# Nanobody design review: a Ralstonia HTH luxR-type domain-containing protein

The target was an HTH luxR-type domain-containing protein from Ralstonia.

Target sequence: MAWPHHPMLTTRQQDILRETAYGKSNAEIAQALNISVETVKTHVRQILMRLEARNRTQLAAMYQQALHHQGRWQ

Starting nanobody, numbered sequentially along the chain: EVQLVESGGGLVQPGGSLTLSCAASGFTFSLYALAWYRQAPGKKRELVAFILRTGTPNYMDSVKGRFTISRDNAKNSVYLQMNSLRAEDTAVYYCAADSVRTLSDSWGQGTLVTVSS

Predicted starting complex, target first:
Amino acid sequence: MAWPHHPMLTTRQQDILRETAYGKSNAEIAQALNISVETVKTHVRQILMRLEARNRTQLAAMYQQALHHQGRWQ
Amino acid sequence: EVQLVESGGGLVQPGGSLTLSCAASGFTFSLYALAWYRQAPGKKRELVAFILRTGTPNYMDSVKGRFTISRDNAKNSVYLQMNSLRAEDTAVYYCAADSVRTLSDSWGQGTLVTVSS
């Protein structure tokens, strides 16, 4: 599977975006990446700003669209 | 206590229809975007549709034209009308609230939709 990669995101943020797109909660992401929930929230906020998304559900939509467009972001 | 409770799943033939409901409590429903996700056996959970606070709906390409999401803030409920169902729509469907205020049970128990002849 080819994972979309957004050039505005750090590697950690790319991992968090992927987990968000699969519907993981902040607590689930924190546990999977062995970081605090507060760190996850900080990253999600930065991802939202960098991708100009209104909420994390829109991030999931953008990620799924990018997957279907061979990694091309809209 | 925050709760999201899905209902309306069942067995349906290809081409059939179902309406899913999700009743919410324990938070100010009108301030949140609501979403439906689904997870087929052995697959990762995926977004299906979401609806903004304003009522603006959004759909993934796989369900556009077949599914309709709506919300009723007076009943603290979100709905997914599923038409023209296909075998690949078979999954457990979960409703969820906006991720910034992630809830431990935002996925609830889910409701199973099986599309089979």
């Amino acid at each position: 599977m080819a994972w979309p990669h957004h050039p505005m995101l750090t590697t950690r943020q790319q991992d968090i975006l992927r987990e968000t797109a699969y519907g993981k909660s902040n607590a689930e992401i924190a546990q999977a990446l062995n970081i605090s929930v507060e760190t996850v929230k900080t990253h999600v906020r930065q991802i939202l700003m960098r991708l100009e998304a209104r909420n994390r559900t829109q991030l999931a939509a953008m990620y799924q669209q990018a997957l279907h467009h061979q990694g091309r972001w809209q | 206590e925050v709760q999201l409770v899905e209902s309306g799943g069942g067995l349906v033939q290809p081409g059939g229809s179902l309406t899913l409901s999700c009743a919410a409590s324990g938070f100010t429903f009108s301030l949140y975007a609501l979403a439906w996700y689904r997870q087929a056996p052995g697959k990762k959970r995926e977004l299906v549709a979401f609806i903004l606070r304003t009522g603006t709906p959004n759909y993934m390409d796989s369900v556009k034209g077949r599914f309709t999401i709506s919300r009723d803030n007076a009943k603290n409920s979100v709905y997914l009308q599923m038409n023209s169902l296909r075998a690949e729509d078979t999954a457990v469907y979960y409703c969820a609230a906006d991720s910034v205020r992630t809830l431990s049970d935002s996925w609830g128990q889910g409701t199973l939709v099986t599309v089979s002849s």

All structures and changes in binding described here were computed, not measured in the laboratory.

## The CDR3 and CDR2 loops

Ser99Tyr, in the binder's CDR3, likely disfavored complex formation. It replaced a small polar side chain with a large aromatic one. Neither the starting design nor the mutant could be placed reliably on the target, so no contact explained the decline. The starting design remained the reference, the best design so far.

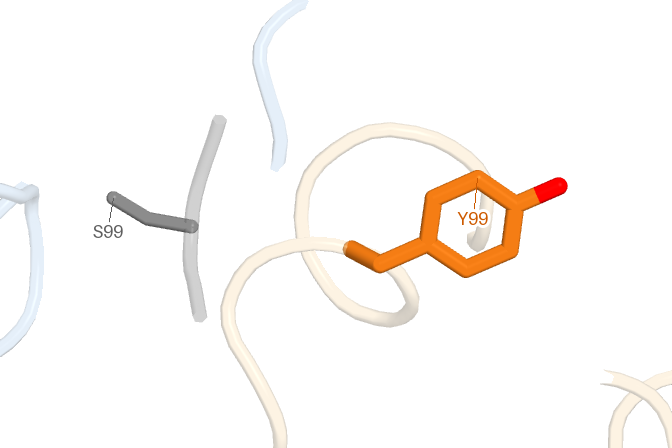
Ser99Tyr is shown with the old binder laid onto the new pose, the old side chain gray and the new one orange; target residues are blue in close-ups, but none lies near enough here. Throughout, dashed lines are the polar contacts of just the one model drawn; the description keeps to bonds found in a majority of the models.

Predicted binding by the Phe50Leu+Asp98Asn+Ser99Asn mutant trailed that of the reference. It removed an aromatic ring from CDR2 and a negative charge from CDR3, and enlarged residue 99. Its placement was uncertain, and the loss could not be assigned to any one mutation.

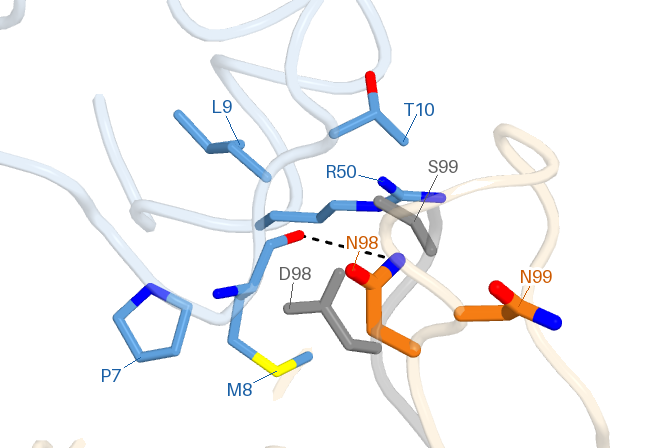
Asp98Asn and Ser99Asn are shown near target Pro7, Met8, Leu9, Thr10 and Arg50, with the old binder laid onto the new pose.

For Thr102Ser, the predicted direction of binding was downward. This CDR3 mutation kept the hydroxyl and removed only a methyl group, whose role could not be read without a dependable model of the complex.

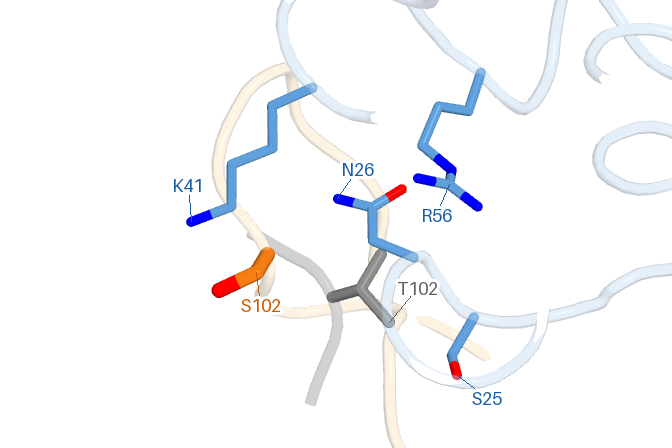
Thr102Ser is shown with target Ser25, Asn26, Lys41 and Arg56.

Applied to the reference, Phe50Leu+Leu52Trp+Ser99Tyr was predicted to be detrimental to binding. It moved aromatic bulk within CDR2 and added more to CDR3, and the binding mode stayed unresolved. Ser99Tyr had been unfavorable alone and may have contributed again.

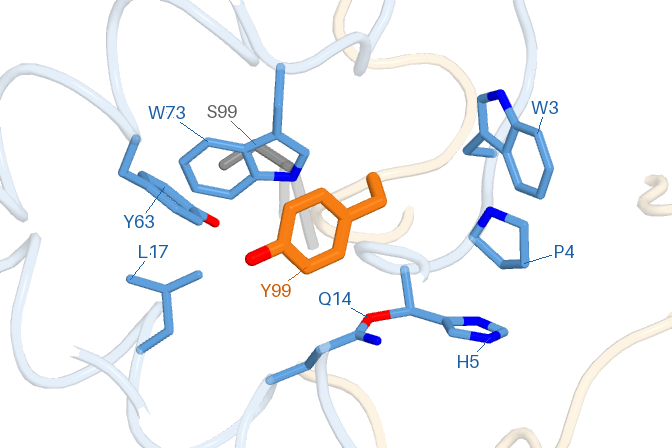
Ser99Tyr from the triple mutant is shown near target residues including Trp3, Tyr63 and Trp73, with the old binder laid onto the new pose.

When Thr102Gln was introduced, modelled binding held about steady. A longer amide side chain appeared tolerable where serine had not been, but the placement was too uncertain to suggest why. The mutation was not carried forward.

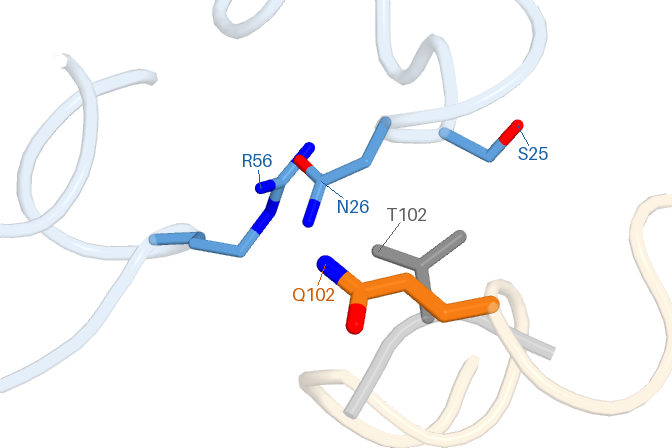
Thr102Gln is shown with target Ser25, Asn26 and Arg56.

Carrying Ser99Trp, the binder was impaired in predicted binding relative to the reference. Together with the tyrosine result, this suggested that large aromatics suited position 99 poorly, although there were no trustworthy contacts to support that reading.

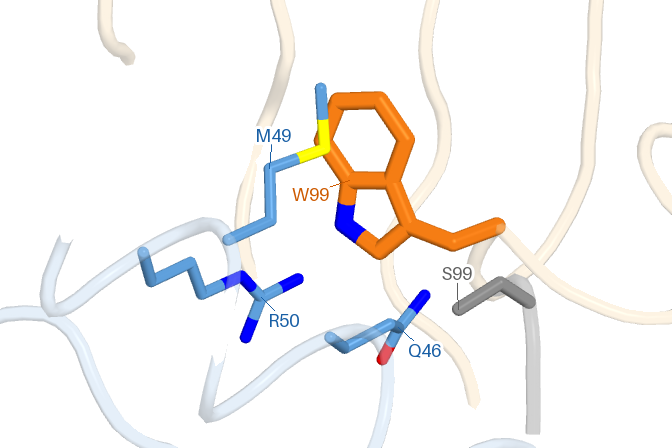
Ser99Trp is shown near target Gln46, Met49 and Arg50, with the old binder laid onto the new pose.

Leu52Phe+Tyr59Trp+Ser99Ala likely disfavored complex formation. Two CDR2 side chains grew and a CDR3 hydroxyl disappeared, but the binder still had no well-defined position on the target. The effects could not be separated, and the starting design remained the reference.

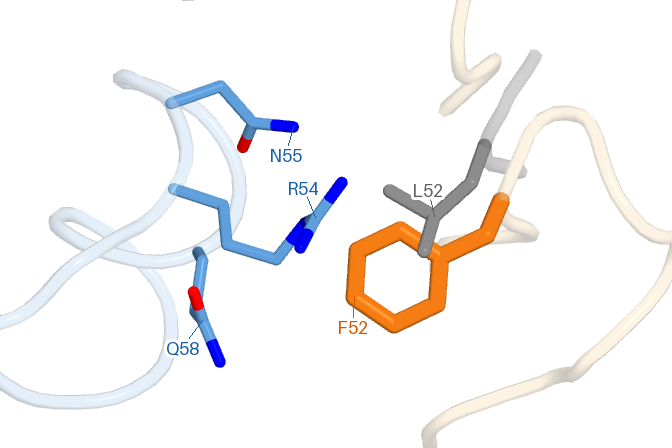
Leu52Phe is shown with target Arg54, Asn55 and Gln58.

## Position 52 in CDR2

Predicted binding by the Leu52Glu mutant far surpassed that of the reference. With leucine, the complex had been poorly defined. With glutamate, it settled into a pose in which Glu52 formed a salt bridge with target Arg54 and a hydrogen bond to target Asn55. A carboxylate could complement both the charge and the hydrogen-bond donors of this target loop, which probably explained its advantage over a hydrocarbon side chain. This mutant became the reference.

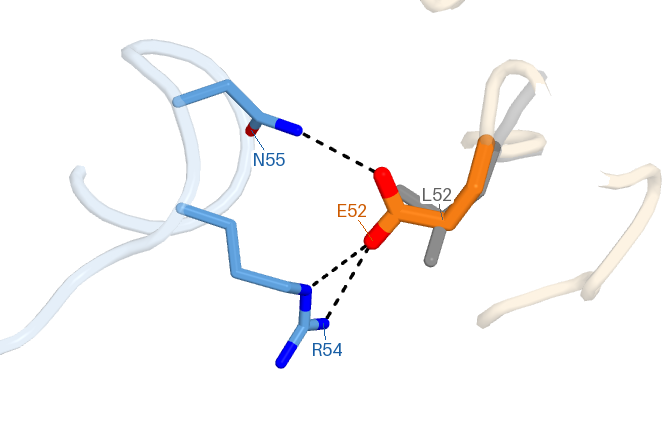
Leu52Glu is shown with target Arg54 and Asn55.

For Glu52His, computed binding moved sharply downward. The complex became uncertain again, leaving no reliable counterpart to the contacts with target Arg54 and Asn55. Histidine offered hydrogen bonding but no negative charge, suggesting that polarity alone was insufficient. Glu52 was retained.

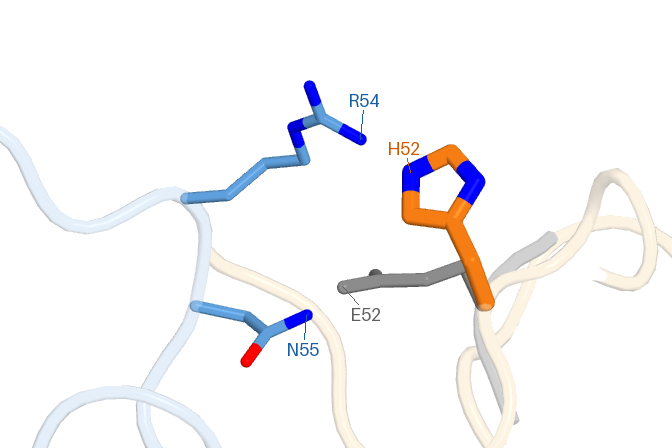
Glu52His is shown with target Arg54 and Asn55.

## The target surface around Asn26 and Arg54 to Gln58

Applied to the reference, Phe50Thr+Leu103Glu+Asp105Glu was predicted to be highly detrimental to binding. In the reference, Phe50 lay against target Thr57 and Gln58. In CDR3, Leu103 rested on target Lys41 and Arg45 and made a backbone hydrogen bond to target Asn26. Asp105 contacted target Ser25, hydrogen-bonded to both the backbone and side chain of target Asn26, and formed a salt bridge with target Arg56.

The mutant had no dependable pose. Loss of the ring, replacement of a hydrophobic side chain by a charged one, or lengthening of a well-placed acid could each have been responsible. None of the mutations was kept.

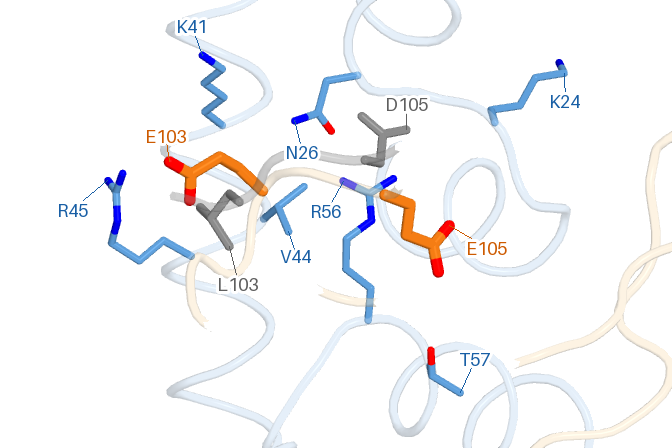
Asp105Glu and Leu103Glu are shown with target residues including Asn26, Lys41, Arg45 and Arg56.

When Phe50Tyr+Glu52Asp+Asn58Ser was introduced, modelled binding became much looser. Tyr50 still met target Thr57 but contacted target Ala61 in place of Gln58. Asp52 held no consistent contact, and binder Ser58 lost the marginal contact that asparagine had made with target Arg54. Aspartate may have been too short to preserve the salt bridge, though no single mutant tested this. The reference stood.

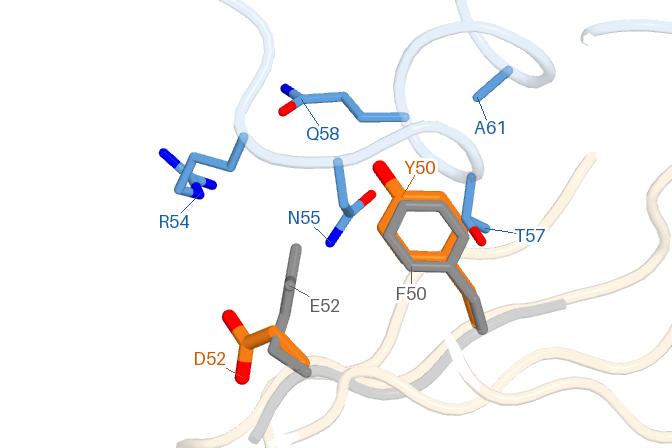
Phe50Tyr and Glu52Asp are shown with target Arg54, Asn55, Thr57, Gln58 and Ala61.

Carrying Asp98Ile, the binder was severely impaired in predicted binding. Asp98 in CDR3 had lain against target Arg56 and hydrogen-bonded to the backbone of target Arg56 and Thr57, as well as to the Thr57 side chain. Isoleucine's side chain could make none of those bonds, a plausible reason why the complex was no longer well defined. The mutation was dropped.

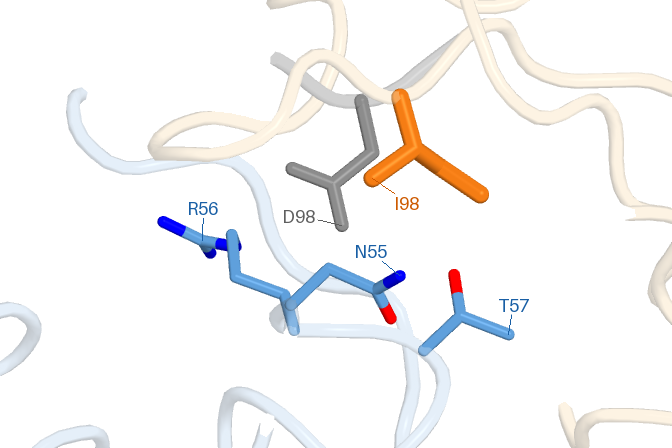
Asp98Ile is shown with target Asn55, Arg56 and Thr57.

Glu52Gln likely disfavored complex formation. The salt bridge and hydrogen bond gave way to a glancing contact with target Arg54. Elsewhere, binder Asp98 shifted its packing from target Arg56 to Asn55, while binder Phe50 and Val100 lost their packing against target Gln58 and Asn55, respectively. Because glutamine nearly matched glutamate in size, the decline pointed to the charge as important. Glu52 stayed.

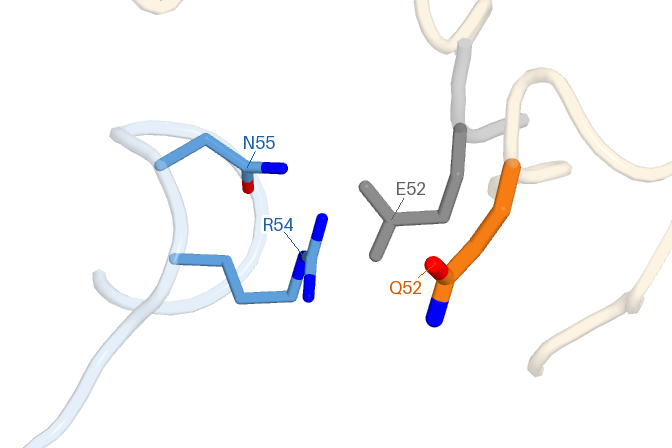
Glu52Gln is shown with target Arg54 and Asn55.

## CDR1 and CDR3 against the target's loops and helices

Predicted binding by the Ala33Val+Asp98Gln+Val100Tyr mutant surpassed that of the reference. In CDR1, Val33 sat against target Asn55, which alanine had only grazed. Gln98 kept the packing on target Arg56 and the hydrogen bond to its backbone, but lost the bonds to target Thr57. Tyr100 made no lasting contact, whereas valine had rested on target Asn55.

Farther along CDR3, Leu103 gained contact with target Val44 and Ser104 gained a hydrogen bond to target Lys41, while Asp105 lost its packing against target Arg56. Fuller packing at position 33 or an adjustment of CDR3 may have helped, but this mutant could not distinguish them. It became the reference with all three mutations.

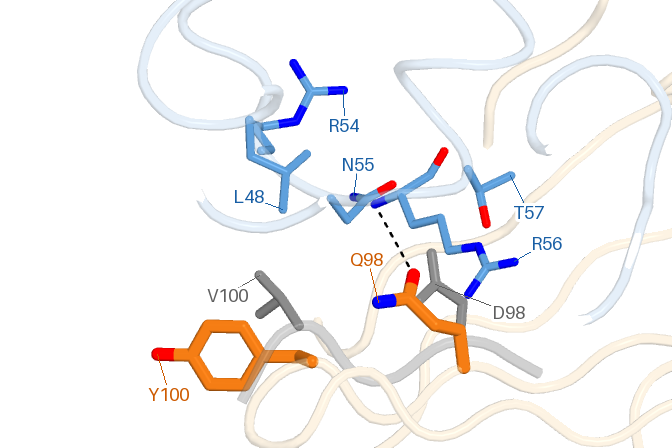
Asp98Gln and Val100Tyr are shown with target Leu48, Arg54, Asn55, Arg56 and Thr57.

For Leu103Phe, the predicted direction of binding was downward. Phenylalanine preserved the backbone hydrogen bond to target Asn26 and the contacts with target Lys41 and Arg45, but met target Leu48 instead of Val44. The branched leucine probably fitted this helical surface better than a larger, flat ring, and it was retained.

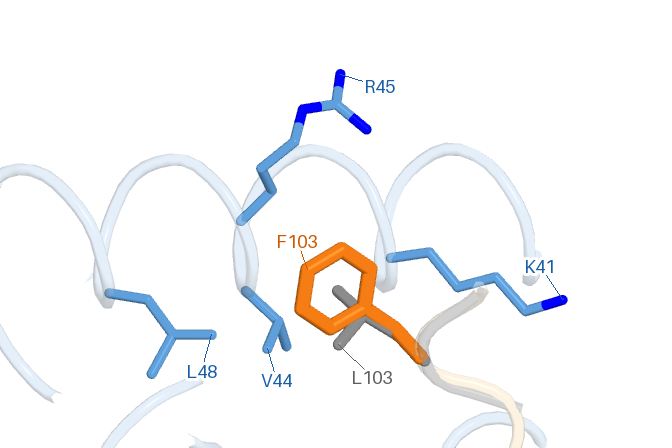
Leu103Phe is shown with target Lys41, Val44, Arg45 and Leu48.

Applied to the reference, Tyr100Val was predicted to be beneficial for binding. The restored valine brushed target Arg54 and Asn55, where tyrosine had found no regular partner, though such light contacts hardly explained the gain. The result implied that the triple mutant's advantage had come from Ala33Val, Asp98Gln or both. This mutant became the reference.

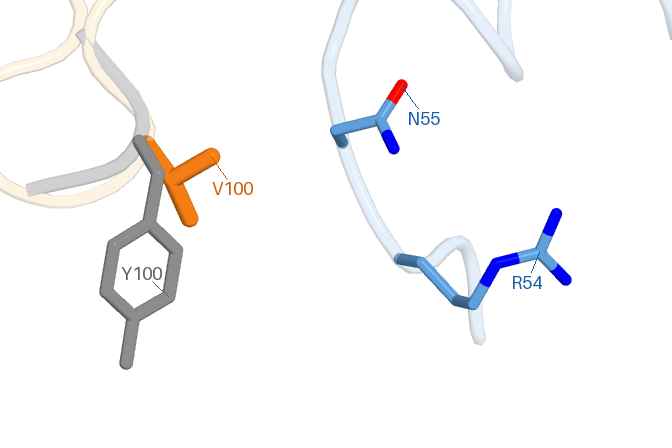
Tyr100Val is shown with target Arg54 and Asn55.

## Position 50 in CDR2

When Phe50Gln was introduced, modelled binding became much looser. Glutamine stayed against target Thr57 and added a hydrogen bond to it, but lost the contact with target Gln58. The new bond apparently did not compensate for the phenyl ring's broad, nonpolar contact with this helix. Phe50 was kept.

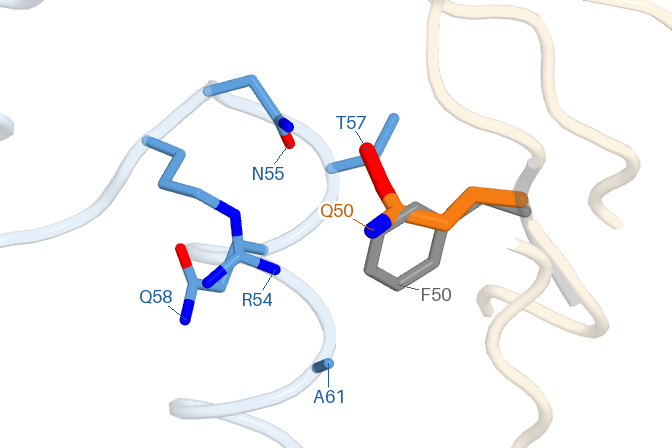
Phe50Gln is shown with target Arg54, Asn55, Thr57, Gln58 and Ala61.

## The whole interface

The best design overall carried Ala33Val+Leu52Glu+Asp98Gln. Its predicted binding was far better than that of the starting design, and its interface was modelled with confidence.

Final sequence: EVQLVESGGGLVQPGGSLTLSCAASGFTFSLYVLAWYRQAPGKKRELVAFIERTGTPNYMDSVKGRFTISRDNAKNSVYLQMNSLRAEDTAVYYCAAQSVRTLSDSWGQGTLVTVSS

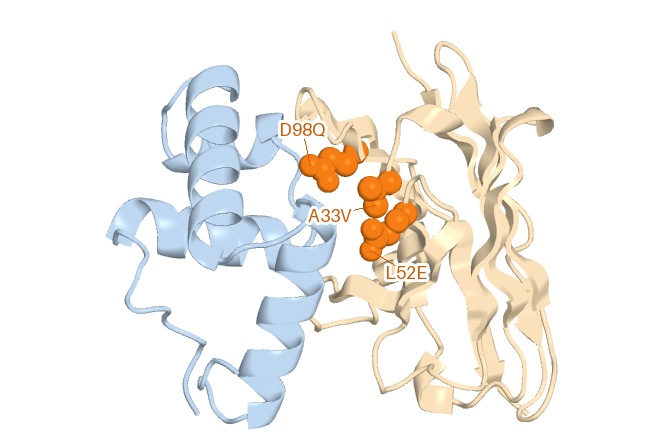
The final complex is shown with the target pale blue, the binder pale orange and the side chains that differ from the start as orange spheres.

The binder's framework also contributed, although it was never mutated. Binder Tyr37, Lys44, Arg45 and Trp107 met the target surface formed by Tyr22, Gly23 and Ser25. Binder Leu47 and Met60 together covered target Thr57, Ala60, Ala61 and Gln64.

Above all, the predictions favored glutamate at binder position 52, with the charge and reach to pair with target Arg54. They also favored phenylalanine at 50 against target Thr57 and Gln58, and leucine at 103 against target Lys41, Val44 and Arg45. Valine at 33, against target Asn55, and glutamine at 98, hydrogen-bonded to the backbone of target Arg56, were supported as a pair. Binder Ser104 and Asp105 supplied polar contacts to target Lys41, Asn26 and Arg56, though neither was tested alone.

The predictions argued against uncharged residues at 52, glutamine at 50, a nonpolar isoleucine at 98, and the aromatics tried at 100 and 103. Large aromatics at 99 were also disfavored, but were tested only while the binder's placement was uncertain.